Q: What chemical problem does this site pose for a nanobody?

A: The target is the archaeal large ribosomal subunit protein eL31. The site spans strands, loops and helical surface, mixing many acidic side chains with basic and hydrophobic ones, so a binder must cover greasy groups while accommodating the charges beside them. All structures and binding outcomes here are computed predictions, not measurements.

Q: These are the sequences, each numbered sequentially rather than by an antibody scheme.

Target: MPDEQVYTIPLSDRRKAHKNKRASRAINMIKEFLENHMNTEEVKIDIDLNEKIWRNSASNPPSKIRVRALKRDDGVVEAYLAE

Starting nanobody: EVQLVESGGGLVQPGGSLRLSCAASGRTLSDYAMAWFRQAPGQEREFVAGIGRSGDETLYADSVRGRFTNSRDNSKNTLYLQMNSLRAEDTAVYYCAARRSSFIGVLRNPSVIKYWGQGTLVTVSS

How do they meet?

A: Through the nanobody's CDR3 loop. Its R100 pairs with the target's D48 and E51, S101 and S102 hydrogen-bond to D46, and F103 lies across K44, I45, D46, E78 and Y80. Every substitution is in the nanobody, and the partners named are target residues. Each mutant is compared with the parent, the best design so far.

Q: What do G105Y and V112W do together in CDR3?

A: They give a better predicted binder, which becomes the parent. G105 only grazes L70 and Y80, whereas tyrosine rests against R72 and hydrogen-bonds to D73. Tryptophan extends position 112's reach from R68 to E4 and Y80. Both rings add contact, so neither gets sole credit.

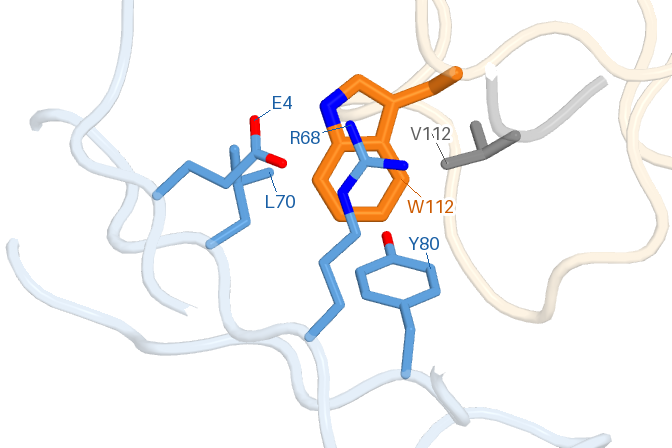
V112W beside target E4, R68, L70 and Y80, with the old side chain gray, the new one orange and target residues blue. In every panel, a dashed line is a polar contact in that particular model; a bond that most other predictions lack is treated as absent in the text.

Q: What about F103N, in the same loop?

A: This mutant is a far poorer predicted binder. Phenylalanine covers the patch from K44 to Y80, and with asparagine the nanobody cannot be placed reliably. A small polar amide probably cannot replace that broad ring.

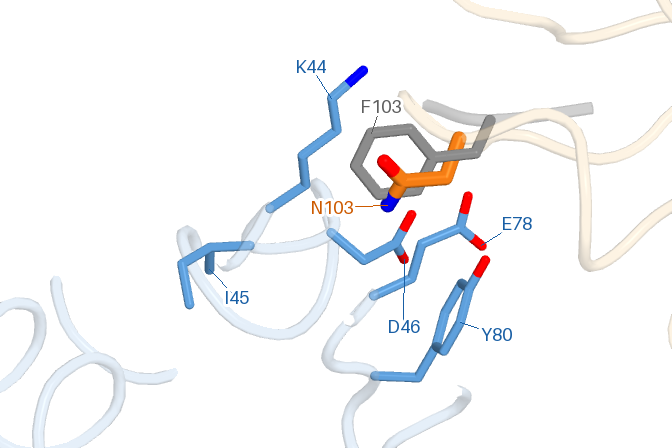
F103N with target K44, I45, D46, E78 and Y80.

Q: And R99P with W112T, both in CDR3?

A: The pair makes a poorer predicted binder. The parent's R99 skims Y80 and its W112 meets E4, R68 and Y80, but the mutant's placement is uncertain. Proline's backbone restriction, the missing indole ring or both could be responsible.

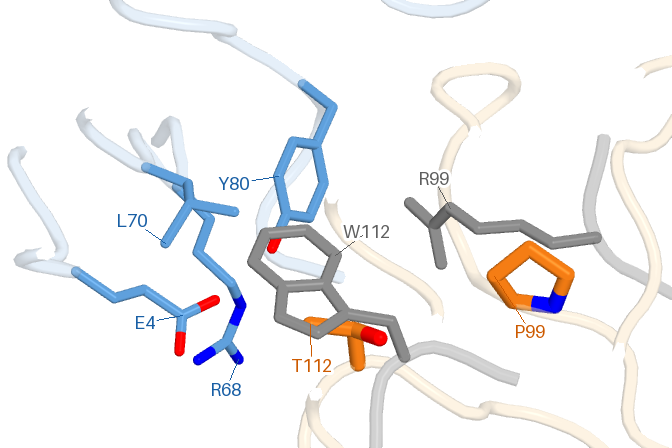
W112T and R99P with target E4, R68, L70 and Y80.

Q: How does N109K, further along CDR3 than the phenylalanine, fare?

A: It is a better predicted binder and is carried forward. N109 has no lasting partner in the parent, while lysine forms salt bridges with D3 and E4. A long, positive side chain seems well matched to this acidic pair. The nanobody's Y105 also gains contact with L70.

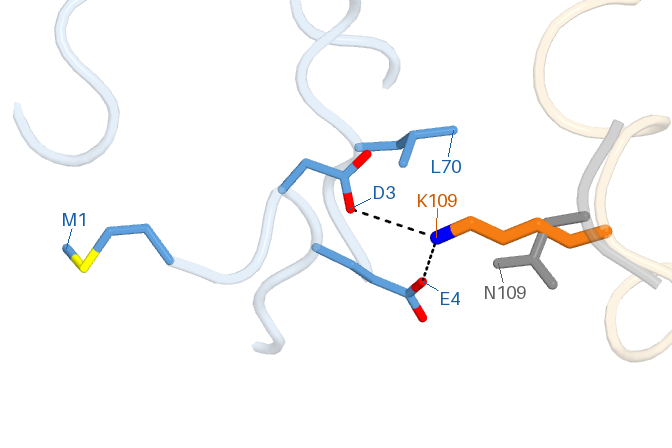
N109K with target M1, D3, E4 and L70.

Q: What happens with R53L in CDR2?

A: It is a comparable predicted binder, so the parent stays. Leucine gives up arginine's contact with I47, and the nanobody's R100 also leaves that residue. These contacts apparently matter little here.

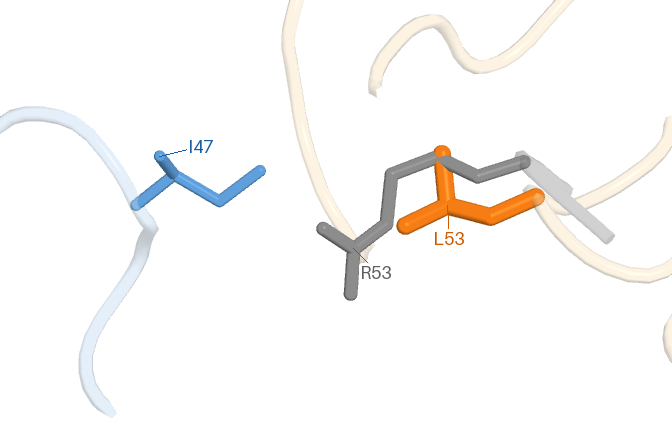
R53L with target I47.

Q: Back in CDR3, what does Y105Q do?

A: The result is a poorer predicted binder. Tyrosine lies against L70 and R72 and hydrogen-bonds to D73, while glutamine rests on E78 instead. The nanobody's V106 loses L70 too. Hydrogen-bonding ability without the ring appears insufficient.

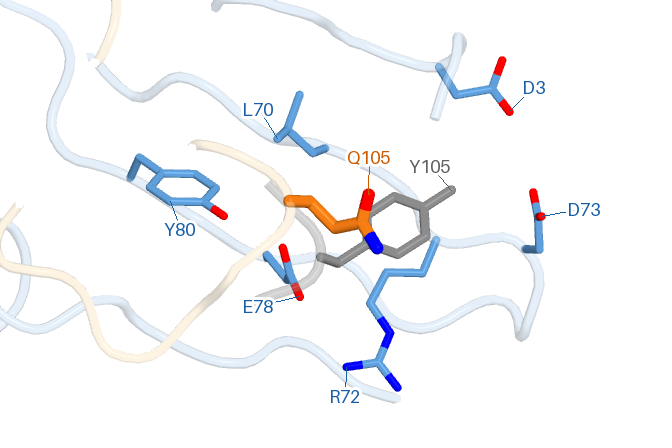
Y105Q with target L70, R72, D73 and E78.

Q: And the CDR3 pair R108K and W112V?

A: Together they yield a far poorer predicted binder. Neither residue at 108 holds a partner, and valine loses tryptophan's contacts with E4, R68 and Y80. The nanobody's S102 gains a bond to the I47 backbone, but its Y105 leaves L70 and D73. The lost ring is the likelier cause, though this pair cannot establish that.

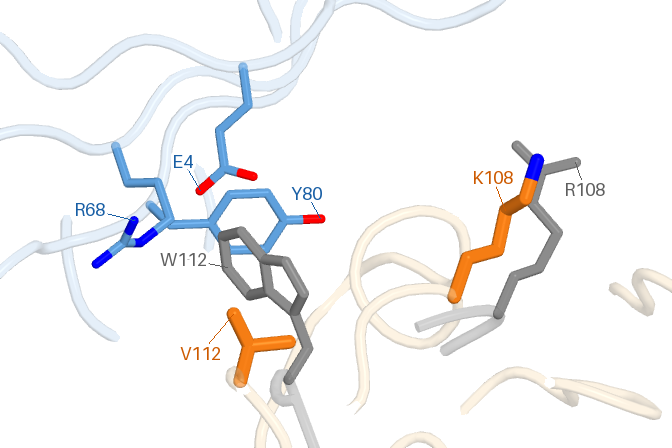
W112V and R108K with target E4, R68 and Y80.

Q: What comes of F103E?

A: A poorer predicted binder. Of phenylalanine's partners, glutamate retains only E78, setting one negative charge beside another. The nanobody's Y105 gains a bond to the D73 backbone, while its R53 loses I47. As with asparagine, losing the hydrophobic ring probably hurts.

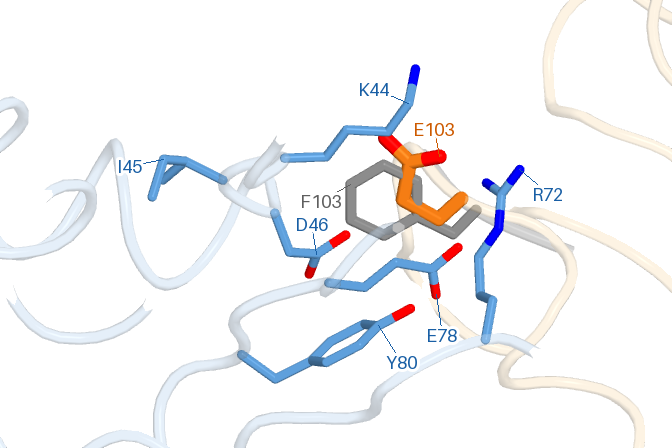
F103E with target K44, I45, D46, E78 and Y80.

Q: How does R99K compare?

A: Lysine gives a better predicted binder, now the parent. It settles against Y80, which arginine only brushes. The nanobody's Y105 adds a bond to the D73 backbone, and its K109 leans on E4 and L70. With charge unchanged, the slimmer side chain may let the loop seat more closely.

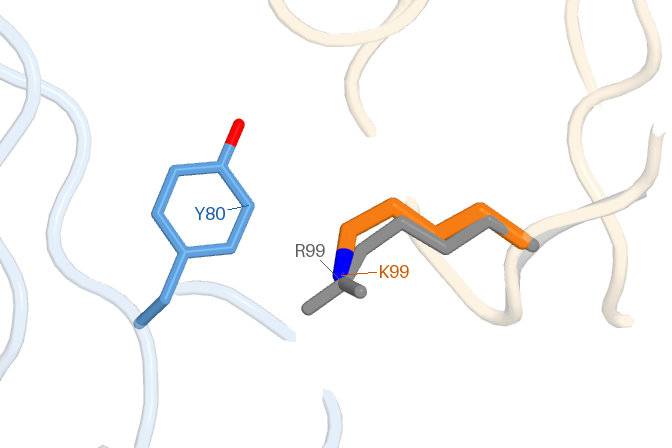
R99K with target Y80.

Q: What about V106M, also in CDR3?

A: That is a far poorer predicted binder. Methionine touches L70 and Y80, just as valine does, but the nanobody's K99 loses Y80, and hydrogen bonds from S102 to D46 and from Y105 to the D73 backbone disappear. The longer chain may displace the surrounding loop.

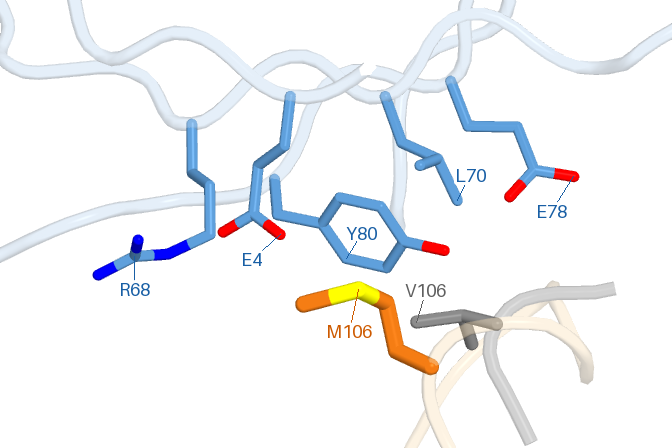
V106M with target L70 and Y80.

Q: And S101Y combined with V106I?

A: This CDR3 combination is a far poorer predicted binder, with no dependable binding orientation. In the parent, S101 hydrogen-bonds to D46 and V106 nestles against L70 and Y80. Both replacements add bulk, and either could disrupt the fit.

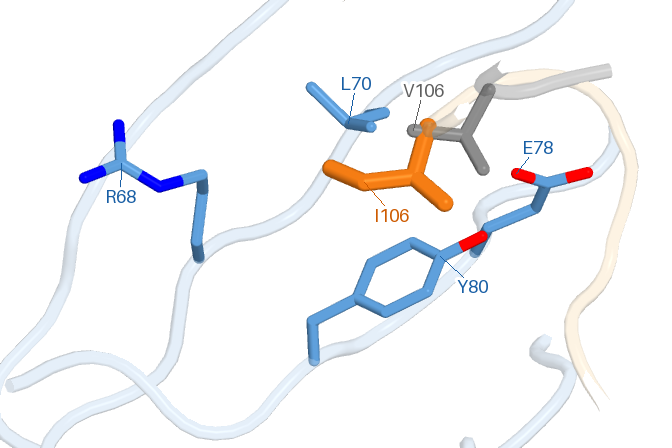
V106I with target R68, L70, E78 and Y80.

Q: What does Y105R do?

A: It produces a far poorer predicted binder. Arginine forms a salt bridge with E78, but gives up tyrosine's contacts with L70 and D73 and lies against the like-charged R72. The nanobody's K109 also loses its bridge to D3 and its snug fit against E4 and L70. Repulsion may compound the loss of the ring.

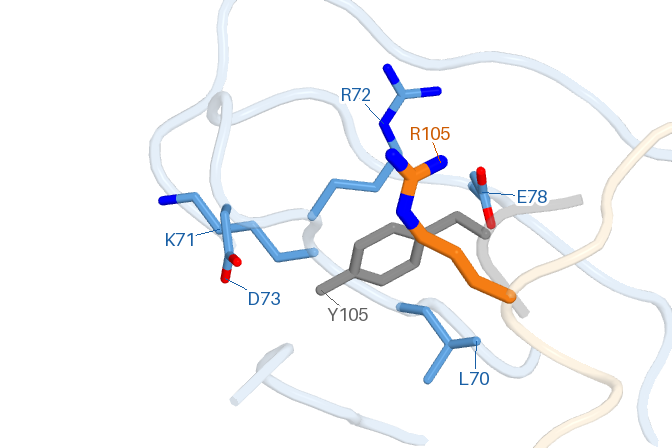
Y105R with target L70, R72, D73 and E78.

Q: How about W112D?

A: Aspartate makes a poorer predicted binder. The parent's tryptophan hydrogen-bonds to E4 and covers E4, R68, L70 and Y80, while aspartate offers only a salt bridge to R68. Bonds from the nanobody's Y105 to D73 and K109 to D3 also go. The charge pair seemingly cannot replace the indole's coverage.

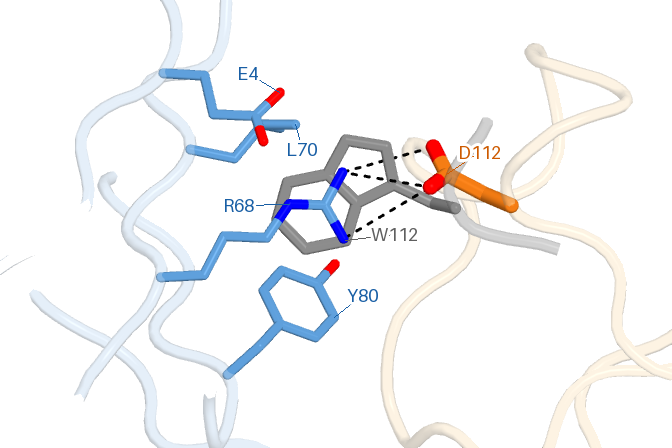
W112D with target E4, R68, L70 and Y80.

Q: And W112V by itself?

A: The mutant is a far poorer predicted binder. Of tryptophan's partners, valine just reaches R68. The nanobody's Y105 loses L70 and the D73 backbone, and its K109 loses D3. This substitution is thus costly even without R108K, suggesting that a small hydrophobic group is not enough.

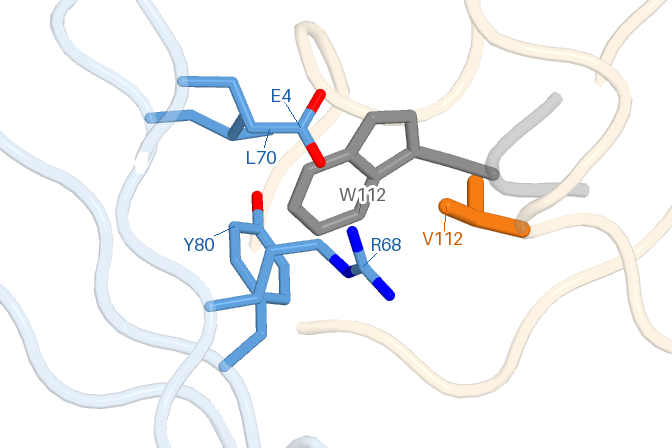
W112V with target E4, R68, L70 and Y80.

Q: What does W112E give?

A: A far poorer predicted binder. Glutamate trades the indole's contacts for a salt bridge to R68. The nanobody's K99 leaves Y80 and sits near the positive R68, and its Y105 loses L70 and the D73 backbone. Tryptophan appears to support its neighbors as well as covering the target.

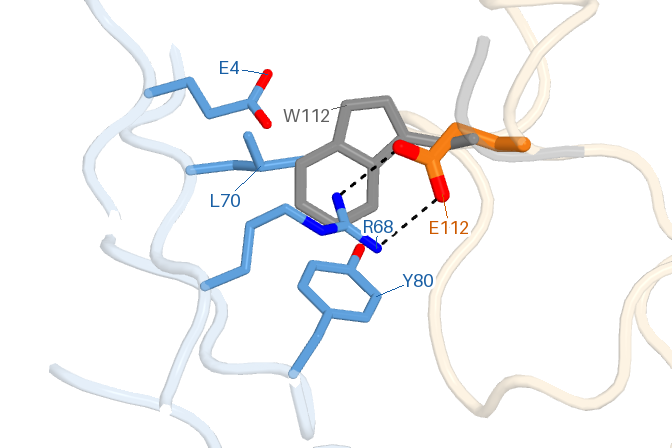
W112E with target E4, R68, L70 and Y80.

Q: How does V106R fare?

A: It comes out a far poorer predicted binder. Arginine keeps Y80 and pairs with E4, but loses L70 and approaches the like-charged R68. The nanobody's S102 gains a bond to the I47 backbone, yet its K99 leaves Y80 and its Y105 stops bonding to D73. As with methionine, a long chain seems to unsettle the loop.

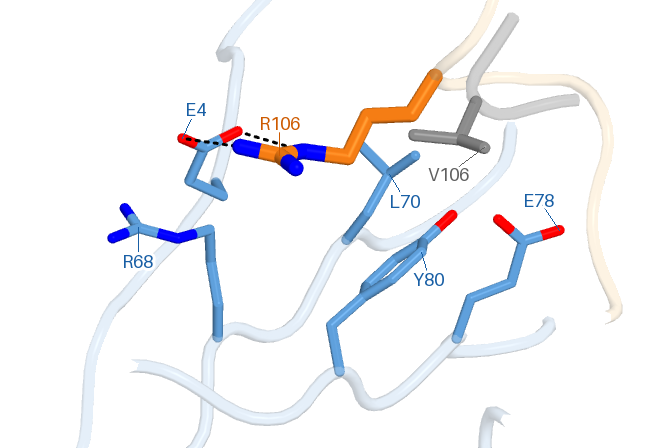
V106R with target E4, R68, L70 and Y80.

Q: What about S101W?

A: Tryptophan here yields a far poorer predicted binder, whose position on the target is uncertain. It removes the hydroxyl that bonds to D46 and may be too large for the space.

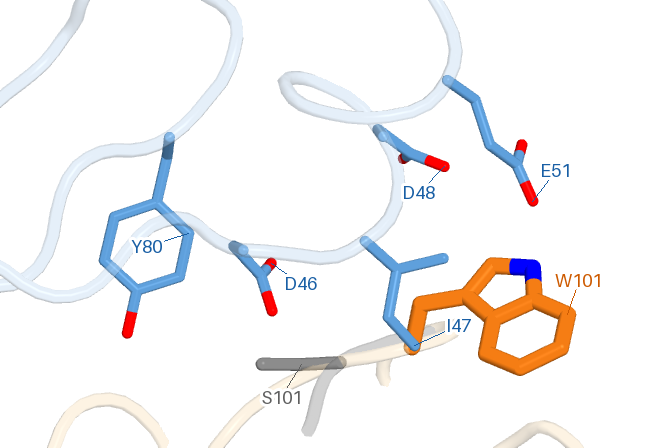
S101W, laid onto the parent's pose, with target D46, I47, D48, E51 and Y80.

Q: And S102W, one position along?

A: This is a better predicted binder and becomes the parent. Serine touches I47 and bonds to D46 through both side chain and backbone. Tryptophan keeps the backbone bond and spreads over I45, D46, I47 and N50. That wider coverage probably outweighs the lost hydroxyl.

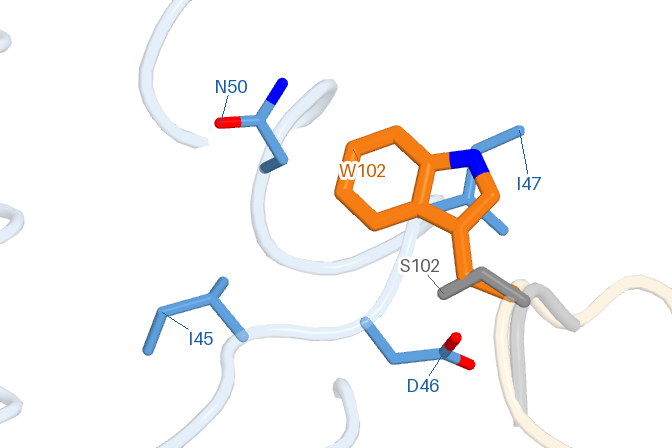
S102W with target I45, D46, I47 and N50.

Q: What does Y105D do?

A: It gives a poorer predicted binder. Aspartate stays against R72 and forms a salt bridge with it, but loses L70 and D73 and sits near the negative E78. The nanobody's K109 also loses its bridge to E4. Neither charge seems to match tyrosine's ring and hydroxyl.

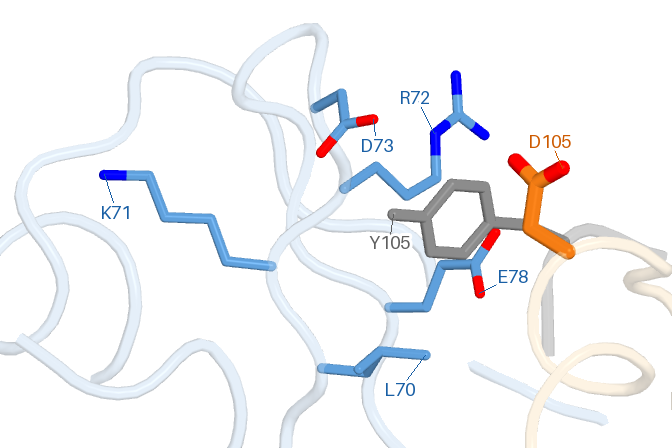
Y105D with target L70, R72, D73 and E78.

Q: Which design is best overall?

A: The one carrying R99K, S102W, G105Y, N109K and V112W. It is a far better predicted binder than the start, and its interface is modelled with confidence.

Final nanobody: EVQLVESGGGLVQPGGSLRLSCAASGRTLSDYAMAWFRQAPGQEREFVAGIGRSGDETLYADSVRGRFTNSRDNSKNTLYLQMNSLRAEDTAVYYCAAKRSWFIYVLRKPSWIKYWGQGTLVTVSS

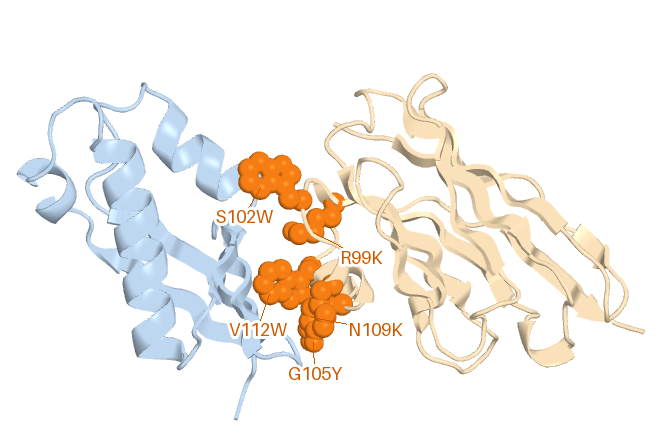
The final complex, with the target pale blue, the nanobody pale orange and side chains that differ from the start as orange spheres.

Q: What does this target want from a binder?

A: The predictions favor a CDR3 rich in aromatic rings: W102 over the target's I45 to I47 and N50, F103 between K44 and Y80, Y105 against L70, R72 and D73, and W112 across E4, R68, L70 and Y80. They favor lysine at 109 for the acidic D3 and E4, and at 99 beside Y80. R100 pairs with D48 and E51 in the final model, though no mutant tests it.

They also favor small residues in two places, serine at 101 for D46 and valine at 106 for L70 and Y80. The changes to avoid are added bulk at those positions and small or charged replacements for the rings at 103, 105 and 112, even when a new salt bridge forms.